Student: Which surface of the target, a TPM domain-containing protein from Terrabacteria group bacterium ANGP1, does this minibinder cover?

The target sequence is: MATAARRLVTHTEKVRLRRLVEEIERETRVEIAALVVPHVDDLEQFATAYFNHVGIGKREHHNGVLIVVVVDRRRVRIEVGRGLEDVVPRDAAARIIAEVMAPELRRGRYGEGLIRGADAVGALVRAAGGAPRPDRGKPGEPGAR

The starting binder is: MKKIKFFLKEDKEDGETVKLESSINDNTAVILYKTVEDDKEYYHALIVKKDGKDLVEFVVDAKDREQAERSFEFFSKEFIK

The two are predicted to dock like this:
């Protein structure tokens, strides 16, 4: 019964999230964006379309991450730019969703869920040394030669 | 959509809030707005939807004005039909 929540993410949580993603981008050059939306039919298609339309991540580096939370049945998708697929692979994204975000979402804490999810993505990116692979001189190509 | 408009006007927490543009139908509004916090301007896109007798605010995080504007365009097309 998700009927009476007037703000799913508080102003304070929005500020915390903004500061967190700004700090991650400053340190790593990885752009993380986050959404909470009511309903979508095809979450994968929605996330990809939004990611590309808004231009998440710098085009030359493909270093964007989008976290989408759909309130209907609490679905979550982490969309990862091509430059980050090795850093945030599908199984790591799935673990972040299941172990870090979902517990908060089940309690109705959408803001905290996003903050913890973004923080977990940030940790992976920092551990990998920031924006990966573009510094190897092969933009958009796998590491060959 | 008096409740949607009234909700935004009343729920400023800190700083000034200025609505820049909106797209609205019978049960949903997508709103582009600006806040001023610590003498800095921040731009936002927001989805507000009726859920029975209540209004529910859905969040769109935006890095800057351009992203907020593009998000507003995207969500207007997606949720305001």
């Amino acid at each position: 019964m998700a009927t009476a929540a007037r703000r799913l993410v508080t102003h304070t949580e929005k500020v915390r999230l903004r500061r967190l993603v700004e700090e991650i981008e400053r340190e790593t050059r990885v752009e993380i964006a986050a959404l909470v939306v009511p309903h979508v039919d095809d979450l994968e298609q929605f996330a990809t379309a939004y990611f590309n339309h808004v231009g998440i991540g710098k085009r030359e580096h493909h270093n964007g991450v989008l976290i989408v939370v759909v309130v209907d049945r609490r679905r979550v998708r982490i969309e990862v730019g091509r430059g980050l697929e090795d850093v945030v692979p599908r199984d790591a994204a799935a673990r972040i969703i299941a172990e870090v975000m979902a517990p908060e979402l089940r309690r109705g804490r959408y803001g905290e869920g996003l903050i913890r999810g973004a923080d977990a993505v940030g940790a992976l990116v920092r551990a990998a040394g920031g924006a990966p692979r573009p510094d190897r001189g092969k933009p958009g190509e796998p590491g060959a030669r | 959509m008096k409740k949607i408009k009234f909700f935004l006007k009343e729920d400023k927490e800190d700083g000034e809030t200025v609505k820049l543009e909106s797209s609205i139908n019978d049960n949903t509004a997508v709103i582009l707005y600006k806040t001023v916090e610590d003498d800095k301007e921040y731009y936002h896109a927001l989805i507000v939807k009726k859920d029975g007798k209540d209004l529910v605010e859905f969040v769109v995080d935006a890095k800057d004005r351009e992203q907020a504007e593009r998000s507003f365009e995207f969500f207007s097309k997606e949720f305001i039909k």

Tutor: It covers the target's N-terminal loop, an exposed strand edge around Ala34 to Val37, and the flanking helices. All structures and outcomes here come from computation, not experiment.

Student: Is making the binder changes Asp51→Glu and Phe74→Met bad news for predicted binding?

Tutor: Neither good nor bad, by prediction. Position 51 makes no steady contact either way. In the binder's second helix, Met74 covers target Phe46, Ala49, Tyr50 and His53 as the ring does, so a flexible nonpolar chain seems adequate.

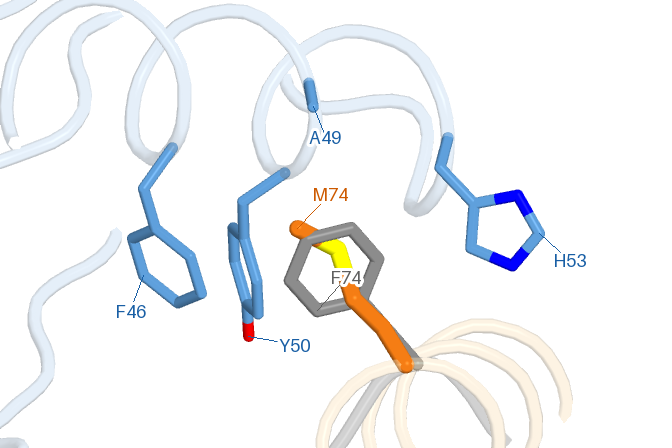
Phe74→Met beside target Phe46, Ala49, Tyr50 and His53, with the old side chain gray, the new orange and the target blue. Dashes in these pictures mark polar contacts in a single prediction; the description keeps to bonds found in a majority of the models.

Student: Would Asp54→Asn with Leu55→Pro be expected to raise or lower binding?

Tutor: Neither, most likely. In the binder's fourth strand, position 54 stays off the target, while Pro55 rests against target Ala5, which leucine only grazes.

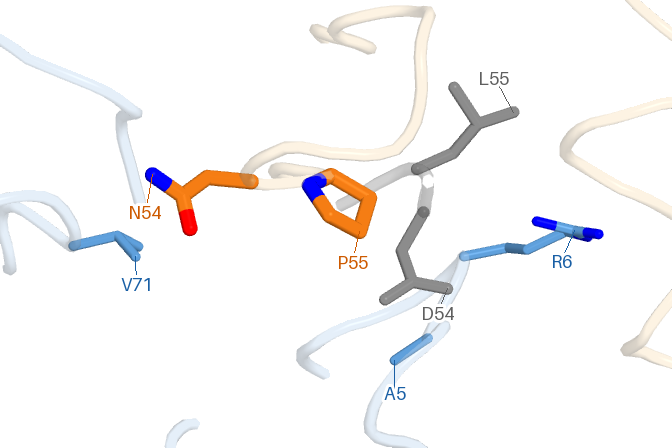
Leu55→Pro and Asp54→Asn near target Ala5, Arg6 and Val71, with the old binder overlaid on the new pose.

Student: Summarise the consequence of Asp61→Glu with Lys63→Pro.

Tutor: Predicted binding is unaltered. Position 61, in the fifth strand, loses its backbone hydrogen bond to target Ala34, and loop position 63 its salt bridges to target Glu25 and Glu31. New contacts elsewhere, including binder Asp64 with target Arg59, may compensate.

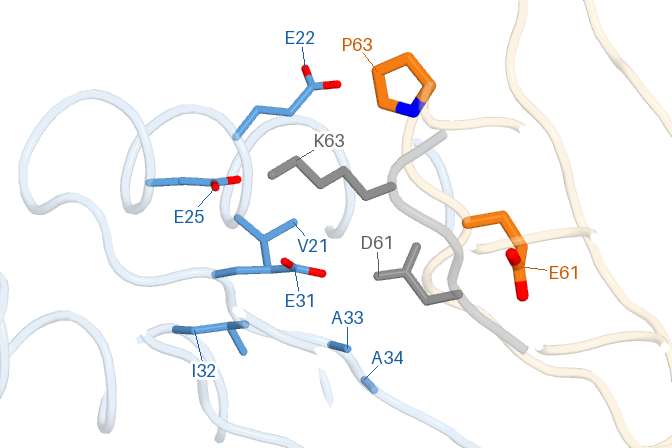
Asp61→Glu and Lys63→Pro near target Glu25, Glu31 and Ala34.

Student: What is the net effect of Phe58→Met, Asp61→Leu and Ser71→Ala?

Tutor: No net effect is predicted. Leu61 gains contact with target Leu17, Arg18 and Val21, but Met58 loses target Leu8 and Ala71 cannot hydrogen-bond to target Tyr50. Gains and losses may cancel.

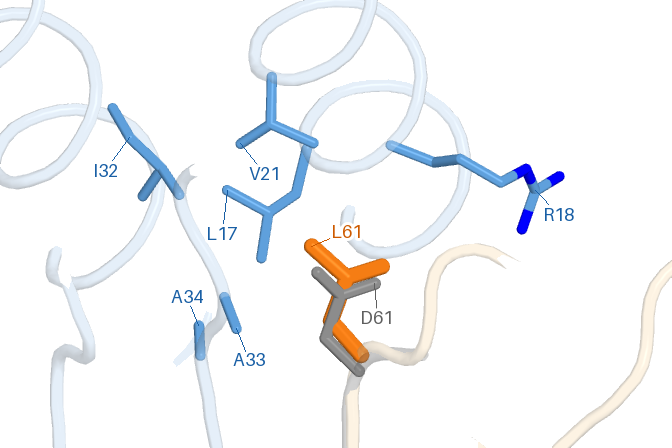
Asp61→Leu beside target Leu17, Arg18, Val21 and Ala34.

Student: Describe the predicted consequence of Asp11→Glu with Asp51→His.

Tutor: None. The longer Glu11 reaches from a binder loop to form salt bridges with target Arg7 and Lys14, but such pairs often gain little when exposed to water. His51 stays clear of the target.

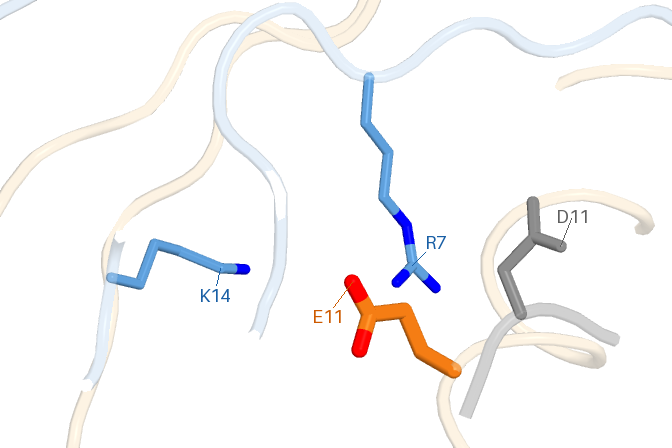
Asp11→Glu near target Arg7 and Lys14.

Student: Are Asp14→Phe, Glu57→Ala and Phe79→Tyr together bad news?

Tutor: No, they are predicted to be good news, and this variant becomes the parent sequence. Where aspartate only brushes target His11, Phe14 lies against target Arg7. Ala57 gives up a salt bridge to that arginine but keeps its backbone bonds to target Arg6 and Leu8. Tyr79 trades contact with target Val37 for His39, hydrogen-bonding to its backbone, presumably through the added hydroxyl. The credit cannot be divided among them.

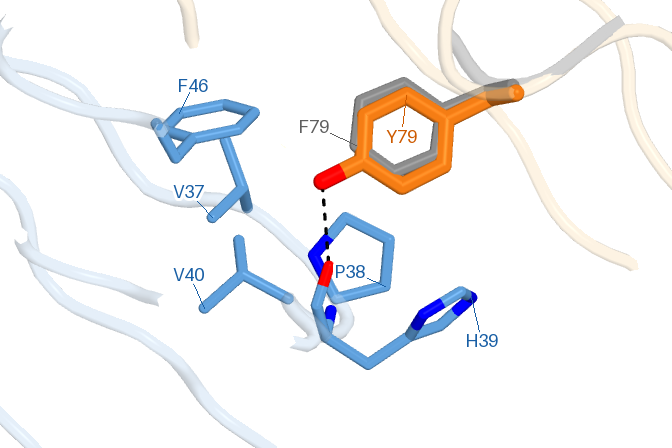
Phe79→Tyr among target Val37, Pro38, His39 and Phe46.

Student: Relative to the new parent sequence, would Tyr42→Lys with Ser71→Ala be expected to raise or lower binding?

Tutor: Neither; it is predicted to leave binding unchanged. Lys42, in the third strand, loses the ring's contact with target Arg18, which forms a salt bridge with binder Asp61 in place of Glu37. Ala71 still touches target Tyr50, suggesting the serine's hydrogen bond is dispensable.

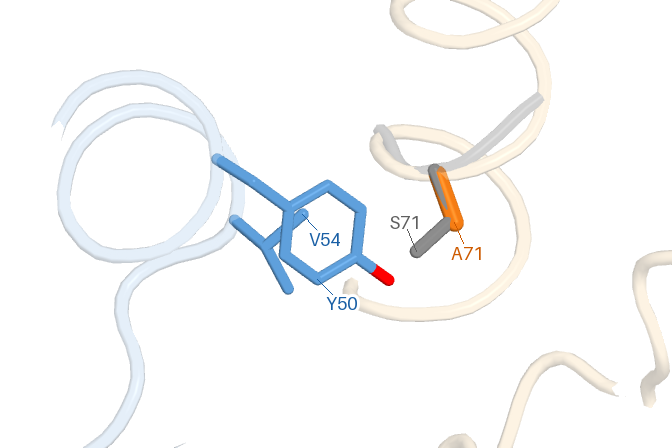
Ser71→Ala near target Tyr50 and Val54.

Student: Summarise what Val59→Ile with Tyr79→Val does.

Tutor: It reduces predicted binding. Ile59 keeps the backbone bond to target Val36 and adds contact with Lys14. The short Val79, however, touches only target Phe46, losing Pro38 and His39. That loss is the likelier cause, though it isn't isolated.

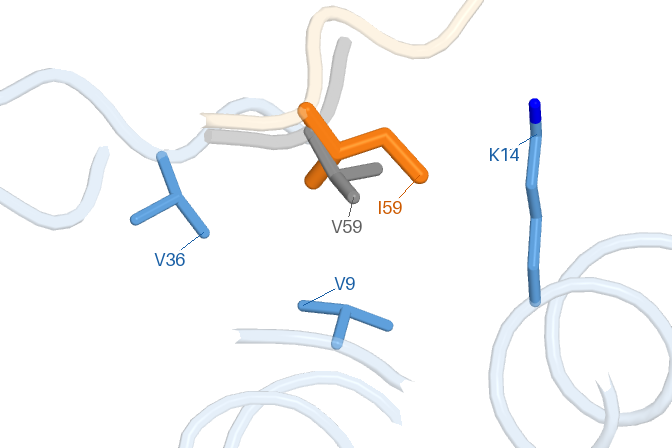
Val59→Ile beside target Val9, Lys14 and Val36.

Student: What is the net effect of Asp51→Gly with Glu78→Asp?

Tutor: A net loss in modelled binding. The shorter Asp78, in the second helix, no longer reaches target Phe46. Position 51 has only a glancing contact with target Arg6 to lose, but glycine might loosen the binder's third strand, so either change could contribute.

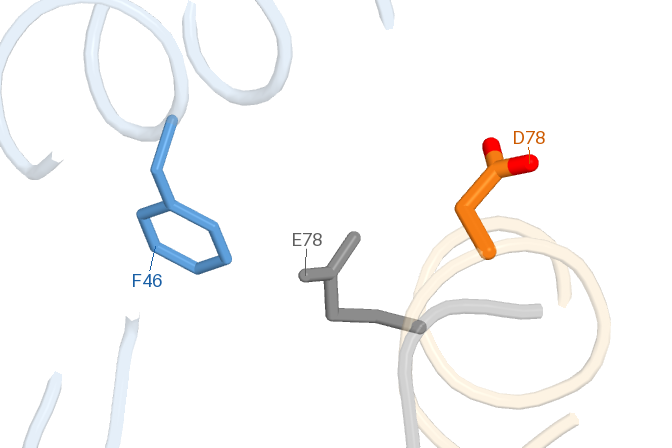
Glu78→Asp near target Phe46.

Student: What is predicted for Asp61→Leu with Ala62→Val?

Tutor: Improvement, so this becomes the parent sequence. Leu61 keeps the backbone bond to target Ala34 and adds packing against Lys14, Leu17 and Arg18. Leucine plausibly suits that patch because lysine and arginine have long nonpolar stems. Val62 makes only faint new contact with target Ala33 and Tyr50. Leu61 brings no predicted gain in the earlier variant, so its partners may matter.

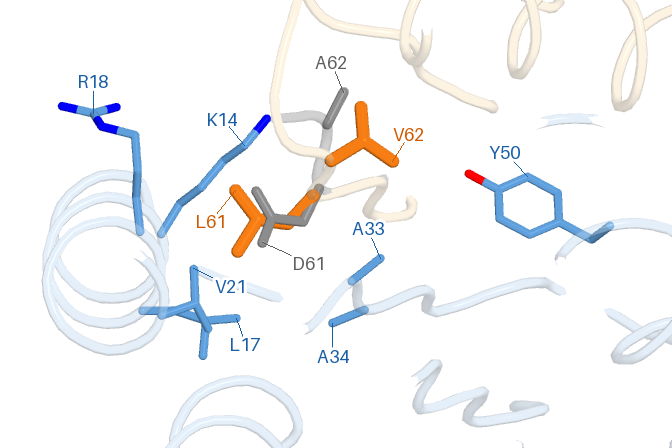
Asp61→Leu and Ala62→Val near target Lys14, Leu17, Arg18, Ala33 and Tyr50.

Student: Is Thr17→Val with Val59→Pro bad news?

Tutor: The prediction is neither good nor bad. Position 17 stays off the interface. Pro59 still touches target Val9 and Val36 and keeps the backbone bond to Val36, presumably through its carbonyl, since proline has no amide hydrogen.

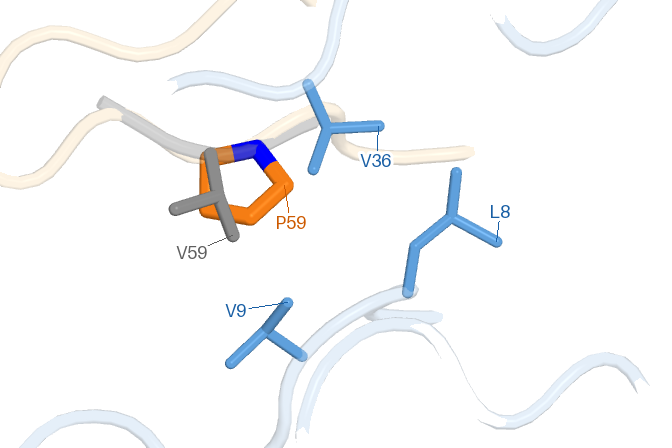
Val59→Pro beside target Leu8, Val9 and Val36.

Student: Would Asp11→Glu with Leu55→Val be expected to raise or lower binding?

Tutor: Probably neither. Glu11, like aspartate in this parent sequence, touches target Ala4 and bonds to the backbone of Ala5. Val55 preserves leucine's contact with target Ala5 and backbone bond to Arg6.

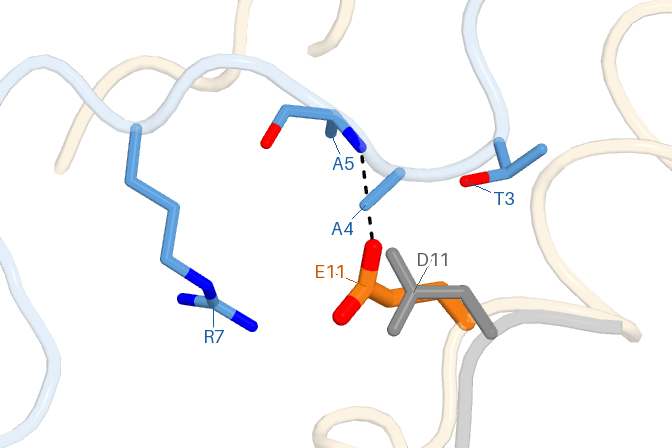
Asp11→Glu near target Ala4, Ala5 and Arg7.

Student: Summarise the consequence of Tyr42→Lys with Phe75→Leu.

Tutor: Computed binding is essentially unaltered. Lys42 again lets go of target Arg18, and the smaller Leu75 keeps target Tyr50 but loses Leu35. Neither lost contact appears essential.

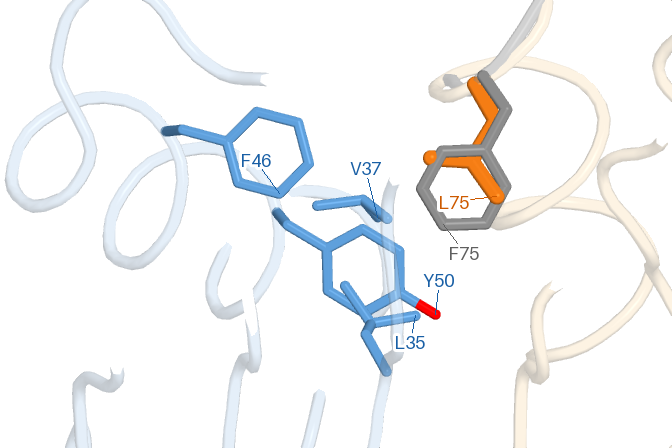
Phe75→Leu near target Leu35, Phe46 and Tyr50.

Student: What is the net effect of Glu13→Tyr with Tyr42→Gln?

Tutor: None is predicted. In the binder's loop, Tyr13 replaces a salt bridge and backbone bond to target Arg7 with packing against it, perhaps an even trade. Gln42 only skims target Arg18.

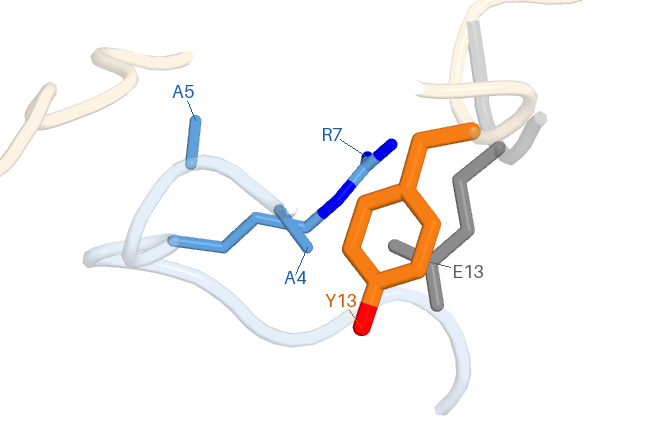
Glu13→Tyr near target Ala4, Ala5 and Arg7.

Student: Give a verdict on the expected consequence of Glu13→Gln, Lys49→Arg and Phe74→Tyr.

Tutor: None. Gln13 swaps the salt bridge for hydrogen bonds to target Arg7 and Ala5. Arg49 leans on target Pro38 as lysine does, and Tyr74 covers the same helical patch as phenylalanine.

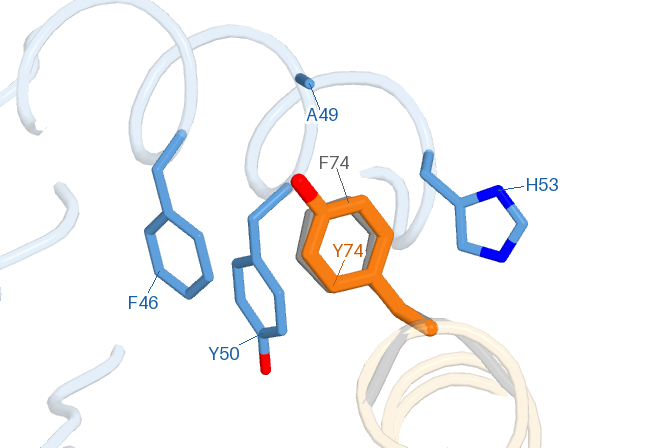
Phe74→Tyr against target Phe46, Ala49, Tyr50 and His53.

Student: Are Phe7→Arg, Val56→Ile and Phe58→Ile bad news?

Tutor: Yes, binding is predicted to weaken. Arg7, in the binder's first helix, replaces the ring's packing along target Ala2 to Ala5 with backbone bonds to Thr3 and Ala5. Ile56 keeps target Leu8, but Ile58 loses both Leu8 and Val71. Lost aromatic packing is a plausible cause, although the changes aren't separated.

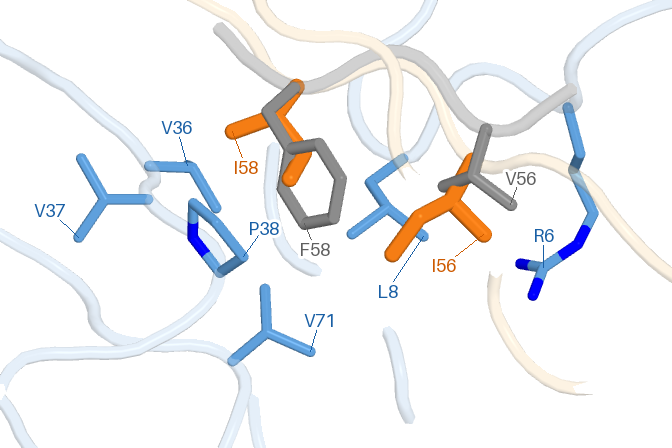
Phe58→Ile and Val56→Ile near target Leu8, Val36, Pro38 and Val71.

Student: Which design is best overall?

Tutor: The one carrying Asp14→Phe, Glu57→Ala, Asp61→Leu, Ala62→Val and Phe79→Tyr, which has a confidently modelled interface and is predicted to bind better than the start.

Its sequence is: MKKIKFFLKEDKEFGETVKLESSINDNTAVILYKTVEDDKEYYHALIVKKDGKDLVAFVVLVKDREQAERSFEFFSKEYIK

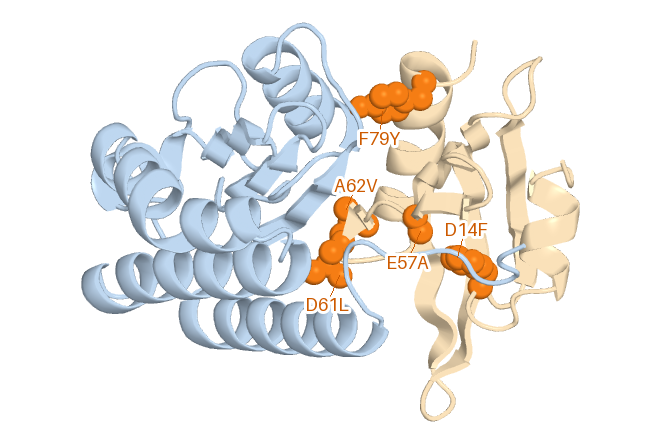
The final complex, with the target pale blue, the binder pale orange and the changed side chains as orange spheres.

Student: What does this target want from a binder?

Tutor: The predictions favor backbone pairing from binder positions 55, 57, 59 and 61 to target Arg6, Leu8, Val36 and Ala34, surrounded by nonpolar packing. That means rings at 7 and 14 along the target's N-terminal loop, phenylalanine at 58 between target Leu8, Pro38 and Val71, and leucine at 61, alongside Val62, against the target's first helix. They also favor a large nonpolar side chain at 74, glutamate's reach at 78 and tyrosine at 79 around target Phe46.

Individual salt bridges seem to matter less, and positions 11, 13 and 42 tolerate changes. With the caveat that each comes paired with other changes, the ones to avoid are short side chains at 78 or 79, glycine at 51, and arginine at 7 together with isoleucine at 58.